# Mutational analysis of a nanobody designed against a Kutzneria deaminase

The target was a nucleic acid/nucleotide deaminase of a polymorphic toxin system from Kutzneria.

Target sequence: MSTSEPSRPPWARDAVWAAEVGKEIDPATTDPRTHVTTGIVFDDDGFRFDELVISGEHSEWFVKADAYLREHLTSPAVRKPRLTAVPVASHVEVQLAMLMREFNIKHLTVVINHDSICSGFLSCPRAVAAILPRGSALTVWTRGAGLPSVLEGRRR

Starting nanobody, numbered sequentially along the chain: EVQLVESGGGLVQPGGSLRLSCTTSTSVSSLLVVGWYRQAPGKQRELVASIFKRGKKVYADSMKGRFTISRDNARNTVFLEMNNLTTEDTAVYYCNAYLQTSKYSSEDYWGQGTQVTVSS

This is the structural model for those sequences.
Amino acid sequence: MSTSEPSRPPWARDAVWAAEVGKEIDPATTDPRTHVTTGIVFDDDGFRFDELVISGEHSEWFVKADAYLREHLTSPAVRKPRLTAVPVASHVEVQLAMLMREFNIKHLTVVINHDSICSGFLSCPRAVAAILPRGSALTVWTRGAGLPSVLEGRRR
Amino acid sequence: EVQLVESGGGLVQPGGSLRLSCTTSTSVSSLLVVGWYRQAPGKQRELVASIFKRGKKVYADSMKGRFTISRDNARNTVFLEMNNLTTEDTAVYYCNAYLQTSKYSSEDYWGQGTQVTVSS
Repeated sequence: MSTSEPSRPPWARDAVWAAEVGKEIDPATTDPRTHVTTGIVFDDDGFRFDELVISGEHSEWFVKADAYLREHLTSPAVRKPRLTAVPVASHVEVQLAMLMREFNIKHLTVVINHDSICSGFLSCPRAVAAILPRGSALTVWTRGAGLPSVLEGRRR
Repeated sequence: EVQLVESGGGLVQPGGSLRLSCTTSTSVSSLLVVGWYRQAPGKQRELVASIFKRGKKVYADSMKGRFTISRDNARNTVFLEMNNLTTEDTAVYYCNAYLQTSKYSSEDYWGQGTQVTVSS
């Protein structure tokens, strides 16, 4: 029996669990010269998805998220004709929200190897809120966090 | 490249049942997720059901209880069993699958669709 098993329902996931999960991603993906955010994704039944979620612009989820945000987010910077890509669309949180929307998934948990949720003008919480419908949410455990961040959908 | 071939569509009476099949040209157990979508005339395409590589099944809310998705790895086939059909289920049904092409990327593929018509 393994003491490091990451399978747990959402109400049993805590900082100890998140730290154990985070051990699987820290050494390979934290090189500053090649740094990207990666994550391990879990559903509410405690099963993890096979696909690692990686920040960047080479994923079909980036393409879908960029297109959706251009069409539906009302920020002047996003709607400008010369903006070639929405920067936040490359982030793990936003790409996962797009996957959740595509497959009608109400809730996922992700553990990422970054120490913060992106913020500022075109923030991940704002983008996720625009992508996910009300009643859907993405729970994010950042590196070293004692509590998760819950990014709730607000799309009507 | 993955080829997806749908079959099992046709004409059925209301209250009837139908089973759709999606046969894949690659090992179905290696696909990240296989989904069934449908598109009725004049409507947007909508997700019906999906099955992820590790077996998690997700259904559109309106399909719960009537539709069942399953997978047969030996036959490289994903099935959609549709029960208690109504005329509102009339649509072209499409199979979609995501294949991981590298550690960090995937591509999706679509079948050509199969027509389901529910009428008396």

All structures and effects on binding were computed, and none was measured experimentally.

1. The first candidate combined p.Leu32Phe, p.Ser50Glu, p.Tyr98Trp and p.Glu107Asp, and was predicted to bind far worse than the starting design. Originally, binder Leu32 lay against target Glu51, binder Ser50 against target Phe103, and binder Tyr98 against target Glu60, Trp61 and Phe103. The candidate could not be placed reliably, so neither its contacts nor the responsible mutation could be identified.

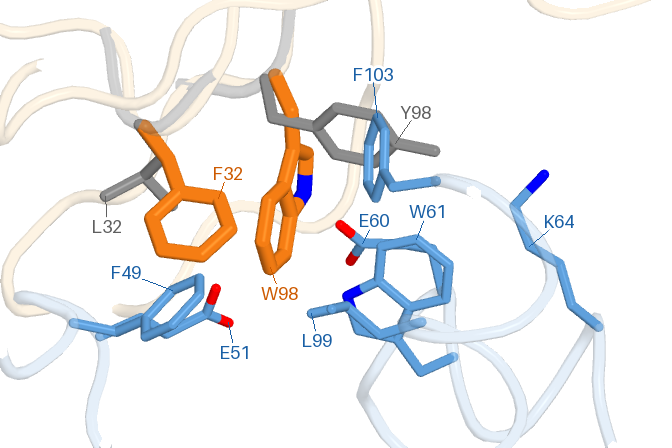
Mutations p.Tyr98Trp and p.Leu32Phe, overlaid on the earlier pose near target Glu51, Trp61 and Phe103, with old side chains gray, new ones orange and target residues blue. In every panel, a dashed line is a polar contact in that particular model; some don't hold up in repeat predictions, and the text doesn't count them.

2. With p.Leu32Ile, p.Phe52Gln, p.Ser106Asp and p.Asp108Phe, predicted binding was improved, and all were carried forward. The pose shifted. In CDR3, Asp108 had made no lasting contact, whereas Phe108 rested against target helix residues Glu60, Trp61, Lys64, Glu102 and Phe103. Binder Asp106 gained hydrogen bonds to target Ser59 and the Glu60 backbone, while binder Ile32 kept the contact with target Glu51. The CDR3 gains may have outweighed the loss at binder position 52, where glutamine gave up close packing against target Phe49, Phe103 and Ile105.

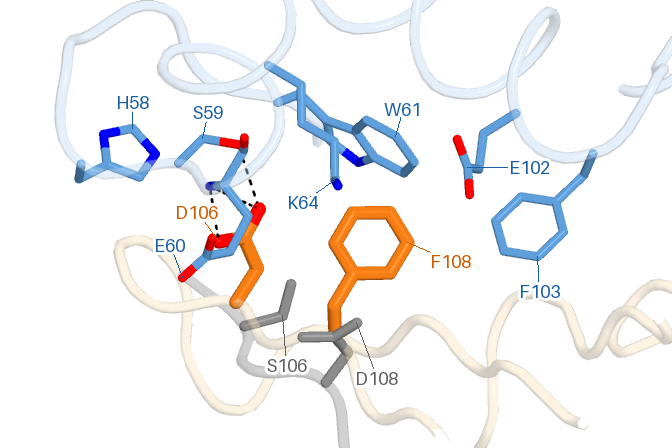
Mutations p.Ser106Asp and p.Asp108Phe beside target Ser59, Glu60, Trp61 and Lys64.

3. Adding p.Gln52Phe, p.Val58Tyr and p.Tyr104Lys was computed to be favorable, giving a new best design so far. Restored Phe52 again met target Phe49, Phe103 and Ile105. Binder position 58 exchanged contact with target Asn104 for packing on Phe49 and Ile105, whereas binder Lys104 lost the tyrosine's packing on target Ile54 and His58. Framework Asp61 gained a hydrogen bond to target Asn104 and a salt bridge to Lys106. Aromatic coverage of the hydrophobic patch plausibly helped, although no mutation was isolated.

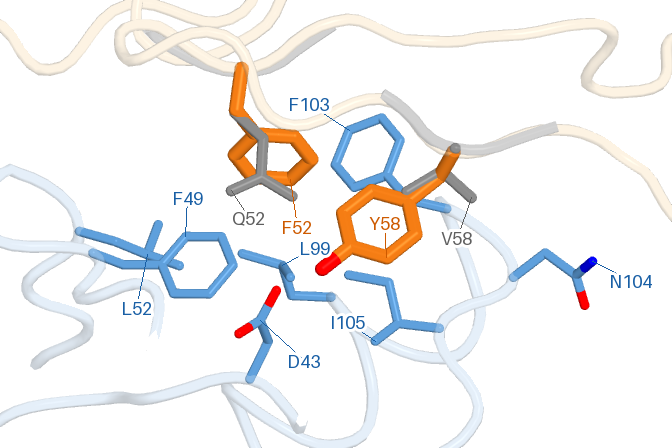
Mutations p.Gln52Phe and p.Val58Tyr near target Phe49, Phe103 and Ile105, with the earlier binder overlaid on the new pose.

4. The combination of p.Ser50Gly, p.Arg54Leu and p.Phe108His greatly reduced predicted binding and was discarded. Binder Gly50 only grazed target Phe103. Binder Leu54 lost the arginine's salt bridge to target Asp50 but gained contact with Phe49. Binder His108 hydrogen-bonded to target Glu60 yet no longer reached Trp61 or Lys64. Poorer packing on the helices may have contributed.

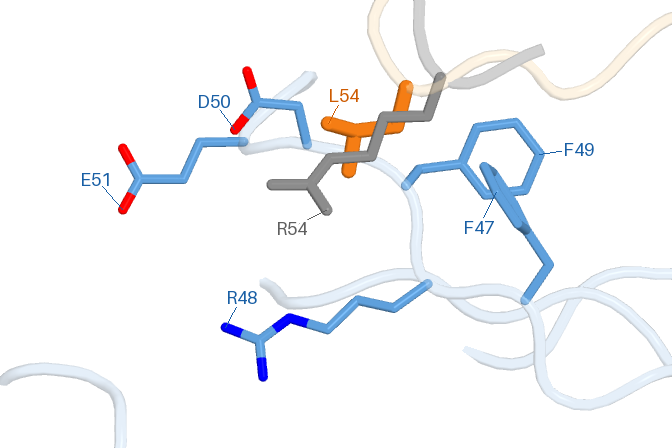
Mutation p.Arg54Leu beside target Phe47, Phe49 and Asp50.

5. After p.Lys103Phe, predicted binding was essentially unchanged, and lysine was retained. It had only brushed target Val53, and the phenylalanine found no stable partner, suggesting a peripheral position.

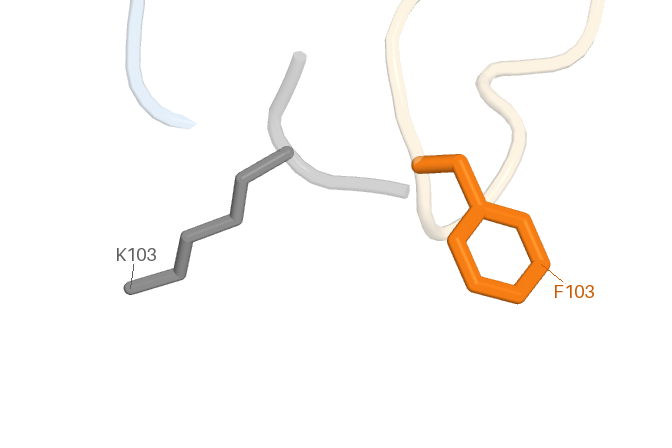
Mutation p.Lys103Phe, with the earlier binder overlaid on the new pose and no target residue close enough to draw.

6. A candidate carrying p.Tyr58Leu alone was predicted to bind much worse and was rejected. Leucine kept contact with target Ile105 but exchanged Phe49 for Phe103. The backbone hydrogen bond from binder Tyr59 to target Asn104 disappeared, as did the salt bridge between binder Asp61 and target Lys106. Hydrophobicity alone thus seemed insufficient, and the tyrosine's shape may have positioned the neighboring polar contacts.

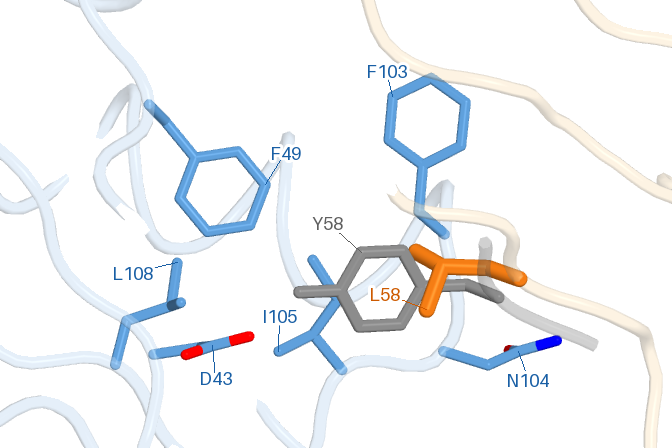
Mutation p.Tyr58Leu near target Phe49, Phe103 and Ile105.

7. The single mutation p.Arg54Ile improved predicted binding and entered the best design so far. Arginine had touched target Phe47 and formed a salt bridge with Asp50, whereas isoleucine nestled against Phe47, Arg48 and Phe49. Nonpolar packing on this loop was apparently worth more than the ion pair. By inference, the similar leucine in candidate 4 may not have caused that decline.

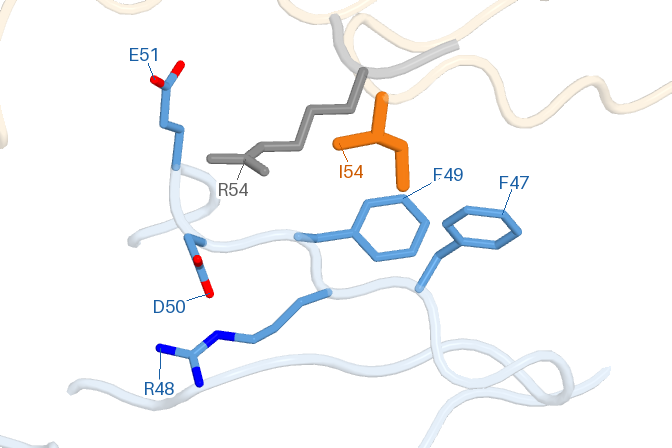
Mutation p.Arg54Ile against target Phe47, Arg48 and Phe49.

8. Introducing p.Leu31Ile left predicted binding about the same, and it was not adopted. Neither CDR1 side chain engaged the target consistently, and a new contact between binder Gln100 and target Glu51 brought no evident benefit.

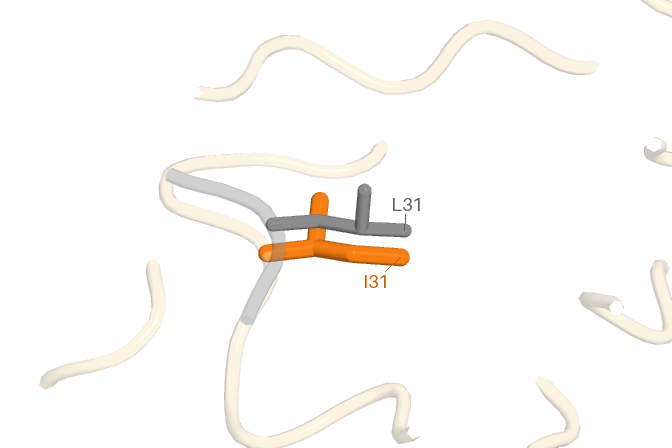
Mutation p.Leu31Ile, with no target residue close enough to draw.

9. Together, p.Ser50Arg, p.Tyr58Arg and p.Phe108Ile were computed to be highly unfavorable and were dropped. The original side chains had contacted target Phe103, Ile105 and the helix around Trp61, respectively. No dependable pose emerged. Long, charged residues probably suited the hydrophobic patch poorly, but the loss of the ring at binder position 108 could also have mattered.

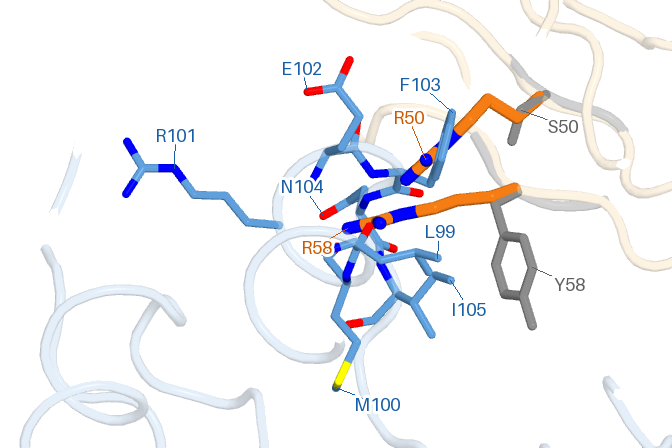
Mutations p.Tyr58Arg and p.Ser50Arg, overlaid on the earlier pose near target Phe103, Asn104 and Ile105.

10. The mutation p.Lys103Ser was computed to be roughly neutral and was not kept. Serine lost the marginal contact with target Val53. As in candidate 5, this binder side chain appeared to contribute little.

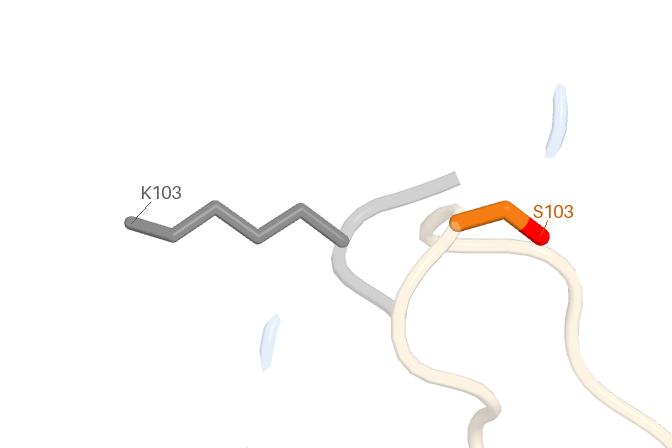
Mutation p.Lys103Ser, with the earlier binder overlaid on the new pose and no target residue within drawing range.

11. Predicted binding fell sharply with p.Phe52Tyr, p.Tyr58Trp and p.Asp106Tyr, which were rejected. Binder Phe52 and Tyr58 had covered the patch around target Ile105, while binder Asp106 had hydrogen-bonded to the target Glu60 backbone despite their like charges. Each replacement was larger, so crowding was possible, but the pose was too uncertain to show it.

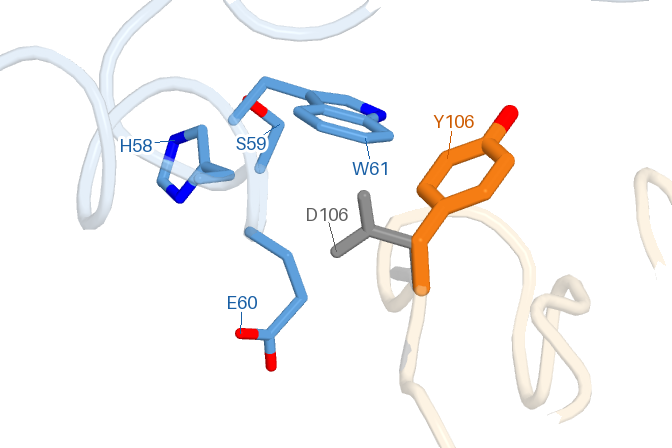
Mutation p.Asp106Tyr, overlaid on the earlier pose near target Ser59 and Glu60.

12. The candidate with p.Ile32Glu, p.Lys53Ile, p.Tyr58Leu and p.Tyr59Arg was predicted to bind far worse and was set aside. Its placement was unresolved. The mutations removed binder Lys53, which had formed a salt bridge with target Glu51, and introduced an acid at binder position 32 near that same glutamate. Since p.Tyr58Leu was already damaging alone, the cost of the others remained unknown.

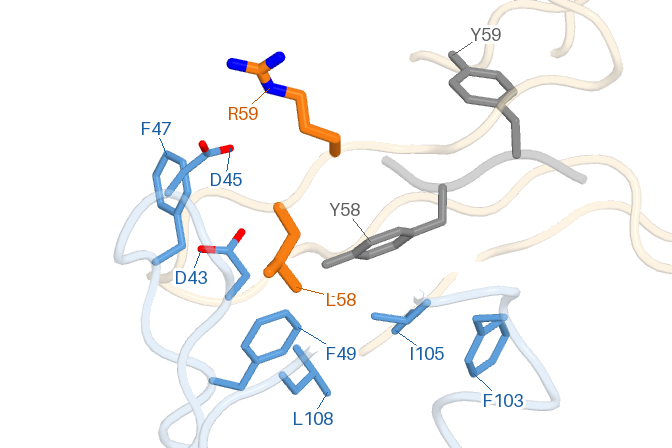
Mutations p.Tyr58Leu and p.Tyr59Arg, overlaid on the earlier pose near target Phe49, Phe103 and Ile105.

13. With p.Thr101Val, predicted binding was effectively unchanged, and threonine stayed. Neither CDR3 residue made persistent contact with the target, so the hydroxyl appeared dispensable.

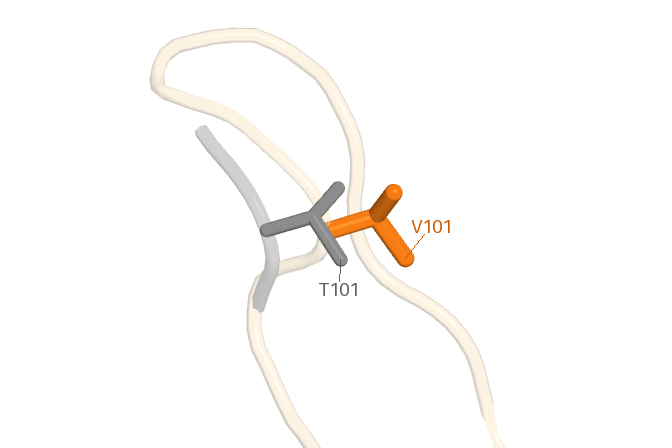
Mutation p.Thr101Val, with no target residue near enough to draw.

14. On its own, p.Ser50Asp greatly reduced predicted binding and was discarded. Serine had sat against target Phe103, while the candidate yielded no trustworthy pose. A carboxylate beside this ring would probably lose hydration without gaining a partner, a penalty that may also have affected candidate 1.

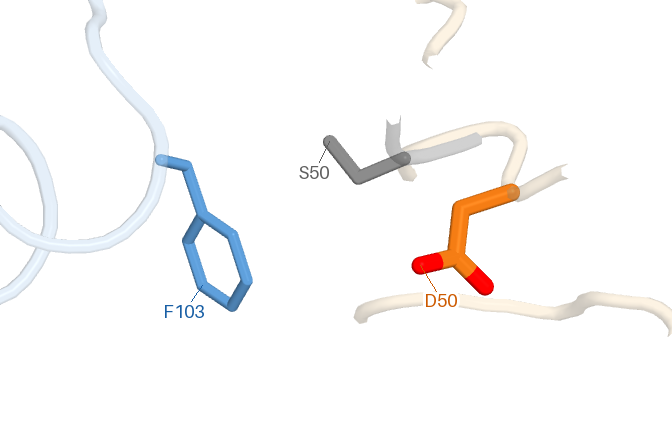
Mutation p.Ser50Asp beside target Phe103.

15. The mutation p.Phe52His was computed to be strongly unfavorable, and phenylalanine was retained. It had packed against target Phe49, Phe103 and Ile105, whereas the histidine candidate had no well-defined placement. The smaller, polar ring presumably fitted this patch poorly. Polar glutamine had been accommodated in candidate 2, but alongside other mutations and with valine at binder position 58.

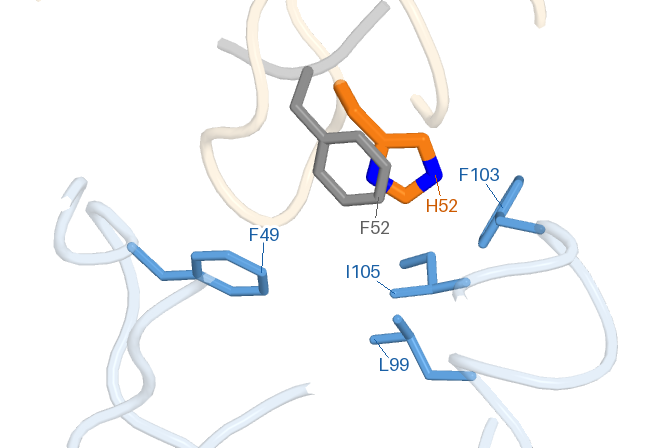
Mutation p.Phe52His among target Phe49, Phe103 and Ile105.

16. Combining p.Ser50Ala, p.Tyr59Arg, p.Tyr98Phe and p.Gln100Arg gave much weaker predicted binding, and none was kept. Binder Tyr98 had hydrogen-bonded to target Trp61, and binder Gln100 to the target Val53 backbone. Removing the tyrosine hydroxyl and replacing the amide could have disrupted these bonds, but without a credible pose the cause remained open.

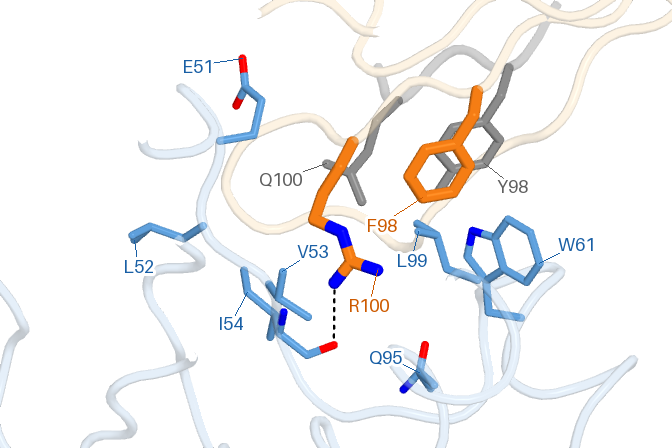
Mutations p.Gln100Arg and p.Tyr98Phe near target Val53 and Trp61.

Candidate 7 was the best overall, with a confidently modelled interface and far better predicted binding than the starting design. It carried p.Leu32Ile, p.Arg54Ile, p.Val58Tyr, p.Tyr104Lys, p.Ser106Asp and p.Asp108Phe.

Final sequence: EVQLVESGGGLVQPGGSLRLSCTTSTSVSSLIVVGWYRQAPGKQRELVASIFKIGKKYYADSMKGRFTISRDNARNTVFLEMNNLTTEDTAVYYCNAYLQTSKKSDEFYWGQGTQVTVSS

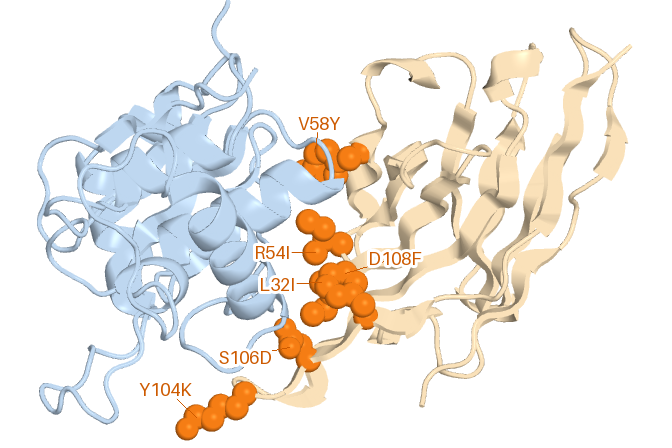
The final complex, with the target pale blue, the binder pale orange and side chains differing from the start shown as orange spheres.

The predictions favored covering target Phe49, Phe103 and Ile105 with binder Phe52 and Tyr58, supported by small, uncharged Ser50. They preferred isoleucine to arginine at binder position 54, against the target's Phe47 loop. The favored CDR3 placed Phe108 on the Trp61 helix and Asp106 at the target Glu60 backbone, although neither was tested alone. It also retained hydrogen bonds from binder Tyr98 to target Trp61 and from binder Gln100 to the target Val53 backbone. Around this core, binder Lys53, Lys56 and Asp61 paired with target Glu51, Asp43/Asp45 and Lys106, respectively. Binder positions 31, 101 and 103 tolerated the replacements tried without predicted gain. The clearest choices to avoid were aspartate at binder position 50, histidine at 52 and leucine at 58.